# Nanobody mutations at the surface of an RNase P protein

The target is the protein component of ribonuclease P from Actinomycetes, part of the enzyme that matures the 5′ ends of transfer RNAs. The site spans helices, strands and loops, where hydrophobic patches lie among arginines and lysines.

Target sequence: MLPNGARMRSSDEFRLTVRRGIRAAKPSVVVHARLGDSPPAQVGFVVSKAVGNAVTRNRTKRRLRHLAAGRLAGLPATARVVVRALPLASAEPERLVDDFTAAWDRAVARAR

Starting nanobody: EVQLVESGGGVVQPGGSLRLSCAASGFTISDEYMYWYRQAAGIERELIASIFGESYTYYADSVKGRFTISRDNSENTMYLQMNSLRAEDTGLYYCVKDADIPSSGFDEDGFYHWGQGTLVTVSS

All structures and effects here come from a predictive model, and real binding may differ. Numbering is sequential along each chain. Mutated residues belong to the nanobody, and the residues they contact belong to the target. Each mutant is built from and compared with the current lead, initially the starting nanobody.

## 1. Position 112

Phenylalanine in place of Tyr112 alters a CDR3 ring lying against Ser48, Ala50 and Pro87. Predicted affinity is lower. The mutant cannot be placed reliably, but the loss suggests that the hydroxyl is useful in this partly polar patch.

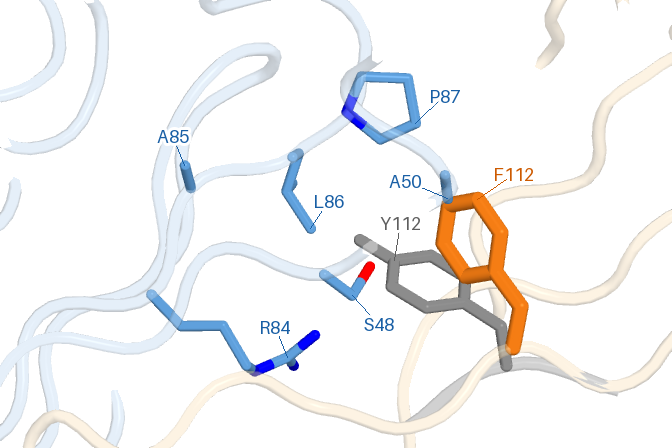
Phenylalanine (orange) in place of Tyr112 (gray), overlaid on the earlier pose near target Ser48, Ala50 and Pro87 (blue). In every panel, a dashed line is a polar contact in that particular model; the text counts only contacts that most of the models share.

## 2. Position 33

In CDR1, phenylalanine goes in place of Tyr33, which touches Lys26, Pro27 and Leu86. This is expected to hurt. No dependable complex emerges, though the missing hydroxyl may have offered a polar contact.

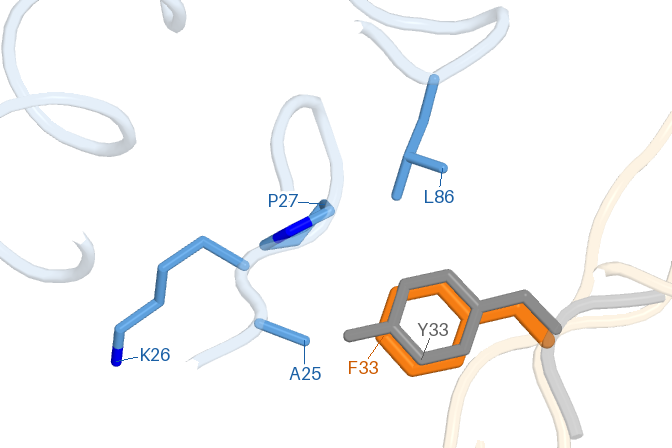
Phenylalanine in place of Tyr33, with target Lys26, Pro27 and Leu86.

## 3. Positions 56 and 98

This mutant has histidine in place of Tyr56 (CDR2) and glutamate in place of Asp98 (CDR3). The tyrosine rests on Pro27, Leu88 and Arg95 and hydrogen-bonds to Glu92 and Arg95, while the aspartate pairs with Arg84. Predicted affinity is about the same, and the current lead stays. His56 makes no lasting contact, whereas Glu98 forms salt bridges with Arg23 and Arg84 and touches Leu86, so a loss and a gain may cancel.

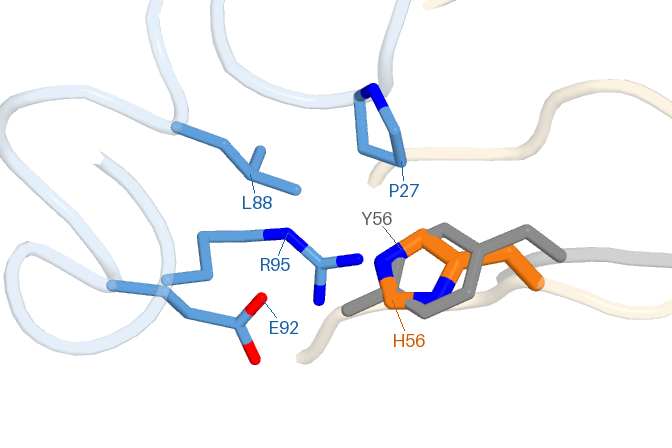
Histidine in place of Tyr56, with target Pro27, Leu88, Glu92 and Arg95.

## 4. Positions 58 and 104

Leucine in place of Tyr58 (CDR2) accompanies histidine in place of Ser104 (CDR3). The tyrosine covers Leu88, Ala91 and Glu92; the serine has no stable partner. The predicted effect is strongly negative. Placement is uncertain, but leucine may cover that surface less well than a broad ring.

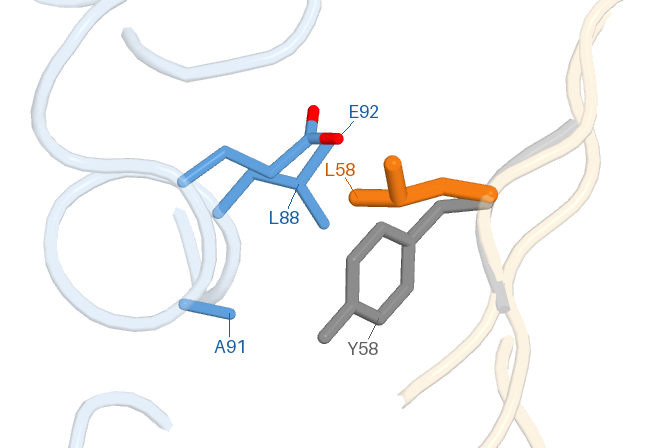
Leucine in place of Tyr58, overlaid near target Leu88, Ala91 and Glu92.

## 5. Positions 58 and 109

Methionine in place of Tyr58, over the same patch, comes with proline in place of Asp109, a CDR3 residue that touches Lys49 and hydrogen-bonds to its backbone. The mutant is a much poorer predicted binder. Its geometry is unresolved, and losing either the ring or the hydrogen bond could be responsible.

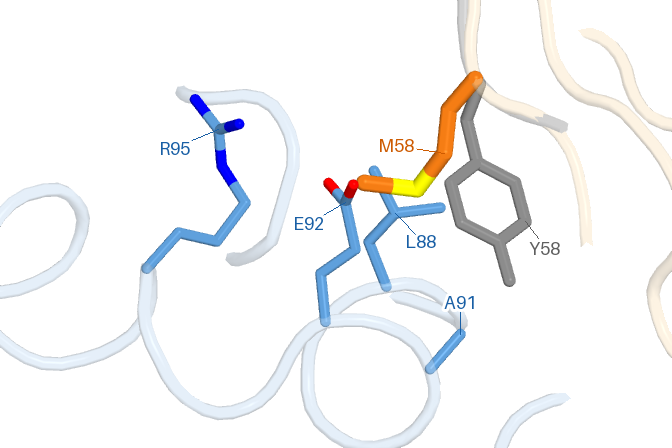
Methionine in place of Tyr58, overlaid near target Leu88, Ala91 and Glu92.

## 6. Position 103

Alanine goes in place of Ser103, a CDR3 residue without a persistent target contact. The predicted effect is negative. No reliable arrangement is found, and the contacts do not explain the loss.

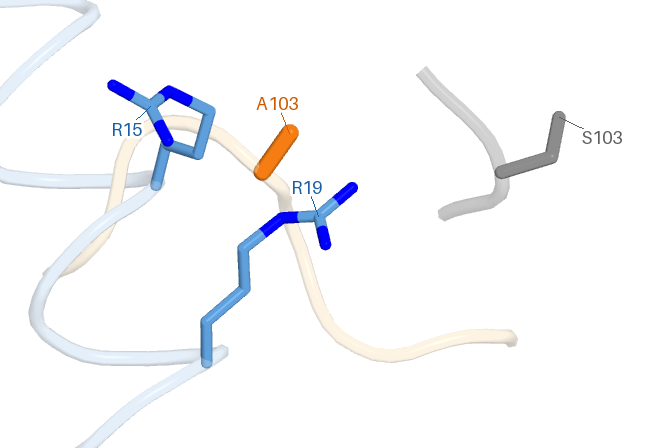
Alanine in place of Ser103, overlaid near target Arg15 and Arg19.

## 7. Positions 102 and 109

Leucine in place of Pro102, whose backbone hydrogen-bonds to Arg19, joins tyrosine in place of Asp109, the partner of Lys49. These CDR3 mutations are expected to hurt substantially. With no trustworthy complex, a looser loop or a lost hydrogen bond are only possibilities.

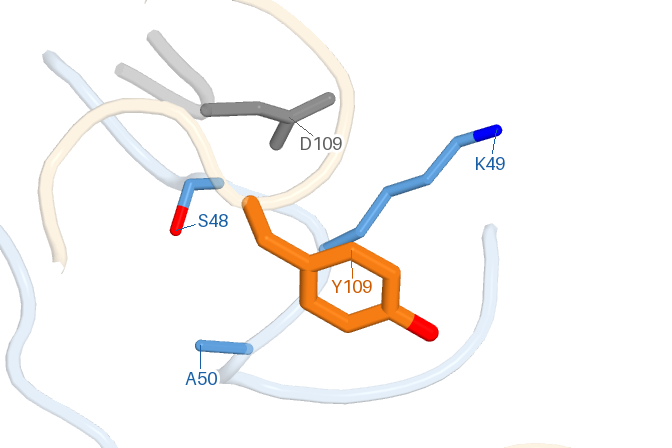
Tyrosine in place of Asp109, with target Ser48, Lys49 and Ala50.

## 8. Positions 99 and 106

CDR3 receives glutamate in place of Ala99, which grazes Arg84, and tyrosine in place of Phe106, which sits on Phe14 and Val46. The result is a poorer predicted binder. Its orientation is uncertain; a hydroxyl may suit that nonpolar patch badly, although the glutamate could also contribute.

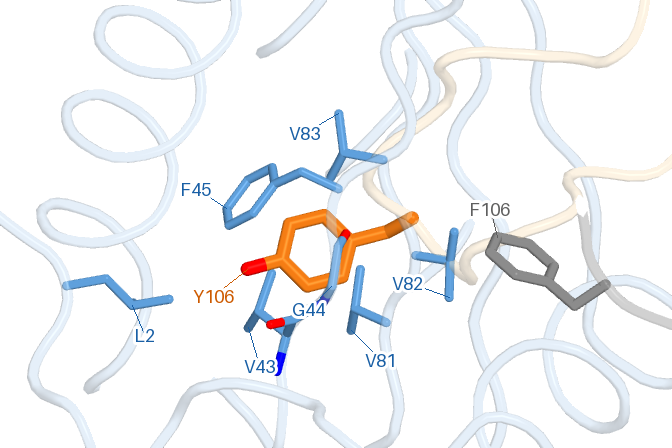
Tyrosine in place of Phe106, overlaid on the earlier pose, with target Val43, Phe45 and Val82.

## 9. Positions 102 and 109

Glutamate in place of Pro102 and asparagine in place of Asp109 alter the partners of Arg19 and Lys49, respectively. Predicted affinity is far lower. No clear binding mode emerges. Asparagine keeps roughly the shape of aspartate, so the missing charge may matter, as may the lost rigidity of proline.

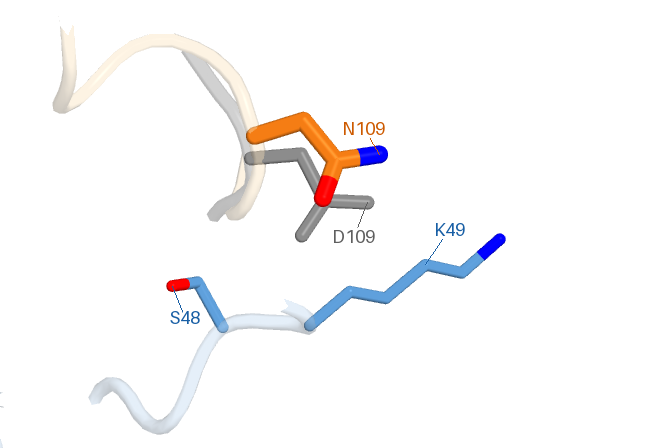
Asparagine in place of Asp109, with target Ser48 and Lys49.

## 10. Positions 103 and 109

Glycine in place of Ser103, which lacks a steady partner, is combined with arginine in place of Asp109, beside Lys49. The pair is expected to hurt greatly. The structure is unreliable, but repulsion from the lysine or added loop flexibility is plausible.

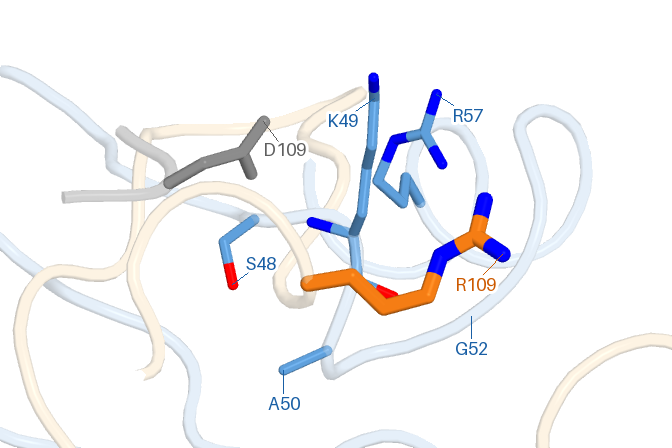
Arginine in place of Asp109, overlaid near target Ser48, Lys49 and Arg57.

## 11. Positions 99 and 108

This mutant has aspartate in place of Ala99, at the edge of Arg84, and proline in place of Glu108, a CDR3 residue that touches Val46 and forms a salt bridge with Lys61. Predicted affinity is higher, and the mutant becomes the current lead. Asp99 still only brushes Arg84, while Pro108 gives up the salt bridge and lies against Val46 and Ser48. Proline may stiffen the loop and aspartate may complement the basic surface, but their contributions are not separated.

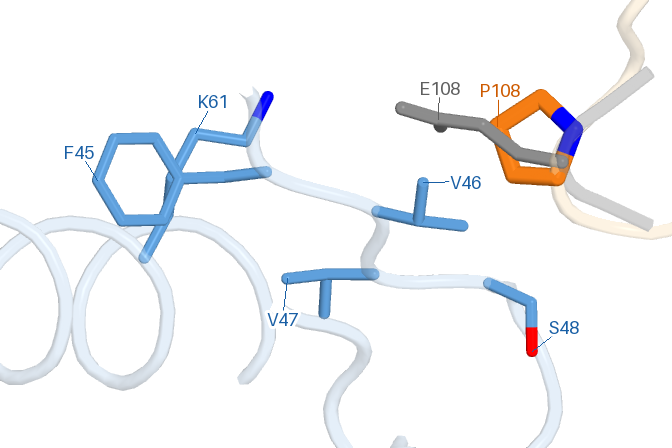
Proline in place of Glu108, with target Val46, Ser48 and Lys61.

## 12. Positions 104 and 108

Proline goes in place of Ser104, which has no regular contact, and glutamate returns in place of Pro108, over Val46 and Ser48. The predicted effect is sharply negative. The mutant has no convincing placement. Its loss fits a preference for proline at 108, though Pro104 could itself distort the loop.

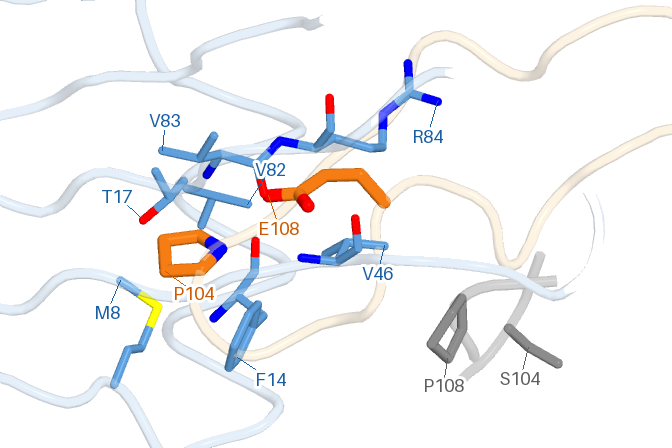
Glutamate in place of Pro108 and proline in place of Ser104, overlaid near target Phe14, Val46 and Arg84.

## 13. Positions 98 and 111

Threonine in place of Asp98, the salt-bridge partner of Arg84, accompanies valine in place of Phe111, whose CDR3 ring meets Val18, Val46 and Arg84. Predicted affinity is much lower. The complex is poorly defined, and the mutant probably loses charge pairing, hydrophobic bulk or both around Arg84.

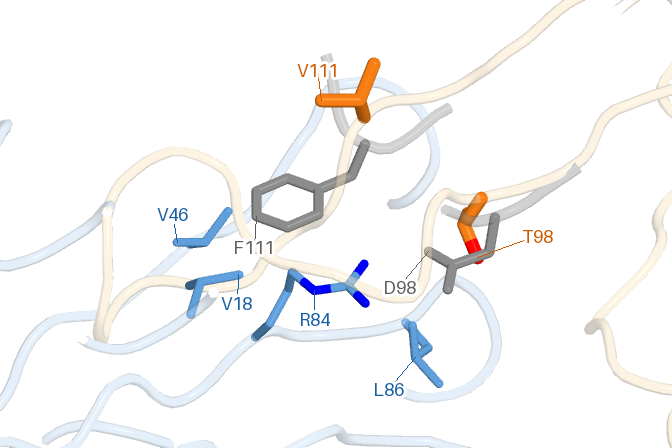
Valine in place of Phe111 and threonine in place of Asp98, overlaid near target Val18, Val46 and Arg84.

## 14. Position 52

In CDR2, isoleucine goes in place of Phe52, which touches Leu88 in the current lead. This is expected to help, and the mutation is carried forward. Ile52 meets both Pro27 and Leu88. Nanobody Tyr33 loses contact with Ala25 but gains a hydrogen bond to the Lys26 backbone, and nanobody Tyr56 regains packing against Arg95. The smaller, branched side chain may let its neighbours settle more closely.

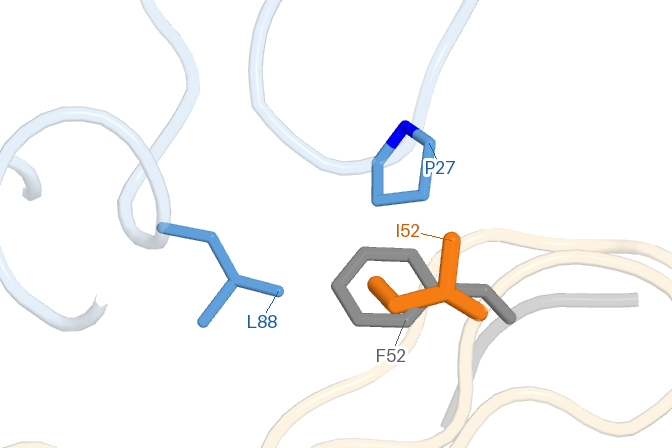
Isoleucine in place of Phe52, with target Pro27 and Leu88.

## 15. Positions 106 and 108

Valine in place of Phe106, on Phe14 and Val46, is paired with threonine in place of Pro108, on Val46 and Ser48. This gives a far poorer predicted binder. Val106 keeps only Phe14, while Thr108 touches Val46, Val47 and Ser48. Nanobody Asp109 gains a salt bridge to Lys49, but nanobody Tyr33 loses Lys26 and Tyr56 stops packing against Arg95. Reduced bulk and loop rigidity may outweigh the gains.

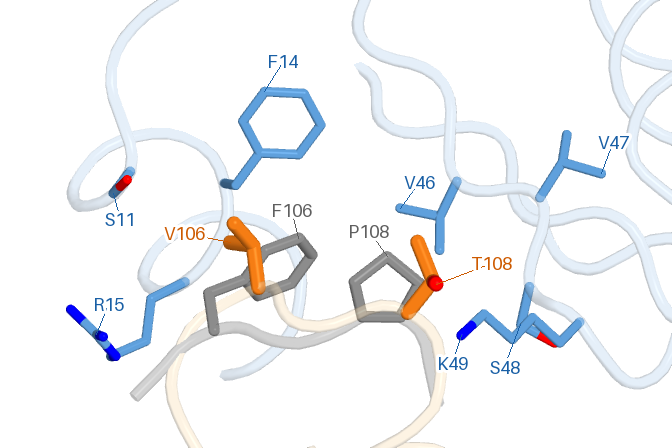
Threonine in place of Pro108 and valine in place of Phe106, with target Phe14, Val46 and Ser48.

## 16. Position 112

Glutamine goes in place of Tyr112, against Ser48, Ala50 and Pro87. The predicted effect is roughly neutral, and the mutation is not kept. Gln112 hydrogen-bonds to Ser48 and touches Ala50. Nanobody Asp100 gains contact with His32 and a salt bridge to Arg84, while nanobody Pro108 leaves Val46 and Ser48. New polar contacts may offset the lost packing.

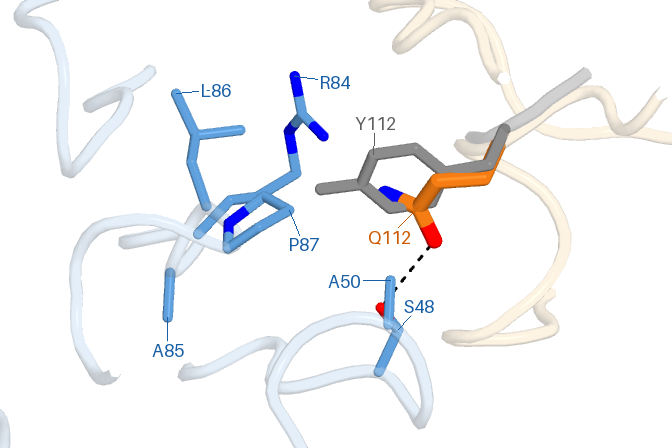
Glutamine in place of Tyr112, with target Ser48, Ala50 and Pro87.

## 17. Position 112

Threonine in place of Tyr112 faces the same patch. It is expected to hurt considerably. Thr112 scarcely reaches Ser48 and Ala50, nanobody Tyr56 loses Arg95, and nanobody Pro108 loses Val46. Together with phenylalanine and glutamine, this suggests that the position needs both length and polarity.

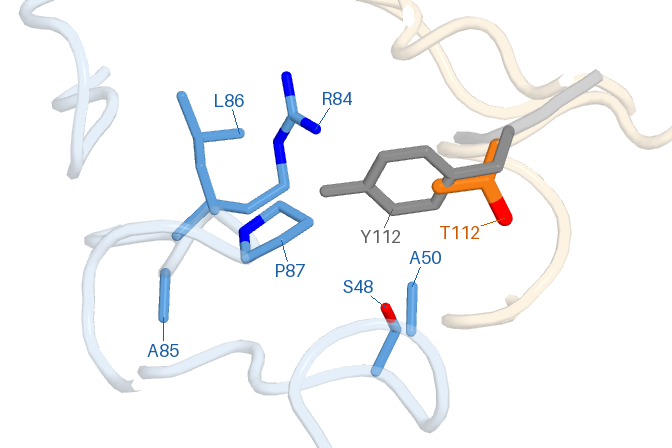
Threonine in place of Tyr112, with target Ser48, Ala50 and Pro87.

## 18. Positions 58 and 98

Lysine in place of Tyr58, over Leu88, Ala91 and Glu92, comes with tryptophan in place of Asp98, the partner of Arg84. Predicted affinity is lower. Lys58 retains Leu88 and Glu92 but not Ala91, Trp98 lies against Val30, Arg84 and Leu86, and nanobody Tyr56 loses its packing with Arg95. The added bulk apparently does not make up for the missing salt bridge and tyrosine ring.

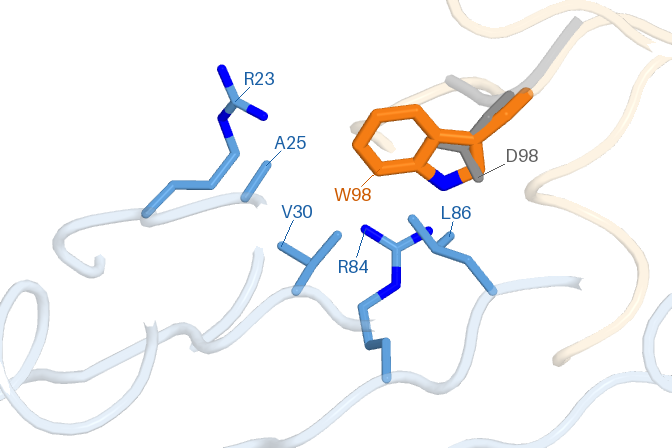
Tryptophan in place of Asp98, with target Val30, Arg84 and Leu86.

## What the predictions favor

The best design is mutant 14, carrying Ile52, Asp99 and Pro108. It is a far better predicted binder than the starting nanobody, with an interface modelled at moderate confidence.

Final sequence: EVQLVESGGGVVQPGGSLRLSCAASGFTISDEYMYWYRQAAGIERELIASIIGESYTYYADSVKGRFTISRDNSENTMYLQMNSLRAEDTGLYYCVKDDDIPSSGFDPDGFYHWGQGTLVTVSS

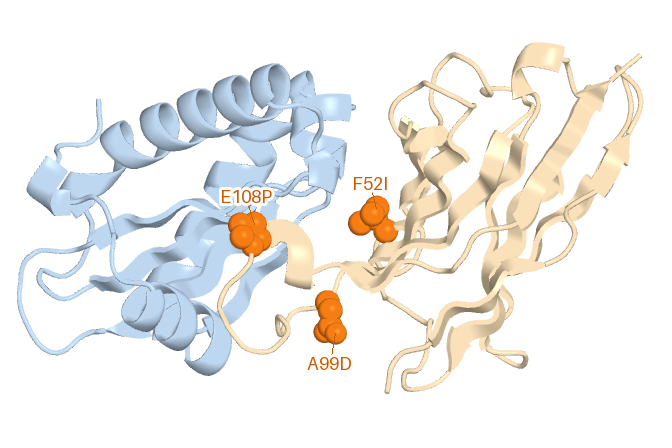
The final complex, with the target pale blue, the nanobody pale orange and the mutated side chains as orange spheres.

In CDR1 and CDR2, the predictions favor tyrosines at 33, 56 and 58 and a compact isoleucine at 52, covering the target around Pro27 and Leu88. Nanobody Tyr35 and framework Tyr37 also make contacts but are untested.

In CDR3, they favor phenylalanines at 106 and 111 and proline at 108 around target Val46, with a long, polar side chain such as tyrosine or glutamine at 112. Acidic residues at 98 and 109 suit target Arg84 and Lys49, and the untested nanobody Asp100 pairs with Arg23.

The predictions disfavor removing the hydroxyl at 33 or 103, placing a short or nonpolar residue at 112, shrinking the CDR3 rings, and giving up Tyr58, Pro102 or the acids at 98 and 109. Only positions 33, 52, 103 and 112 are tested alone, so the other preferences are less certain.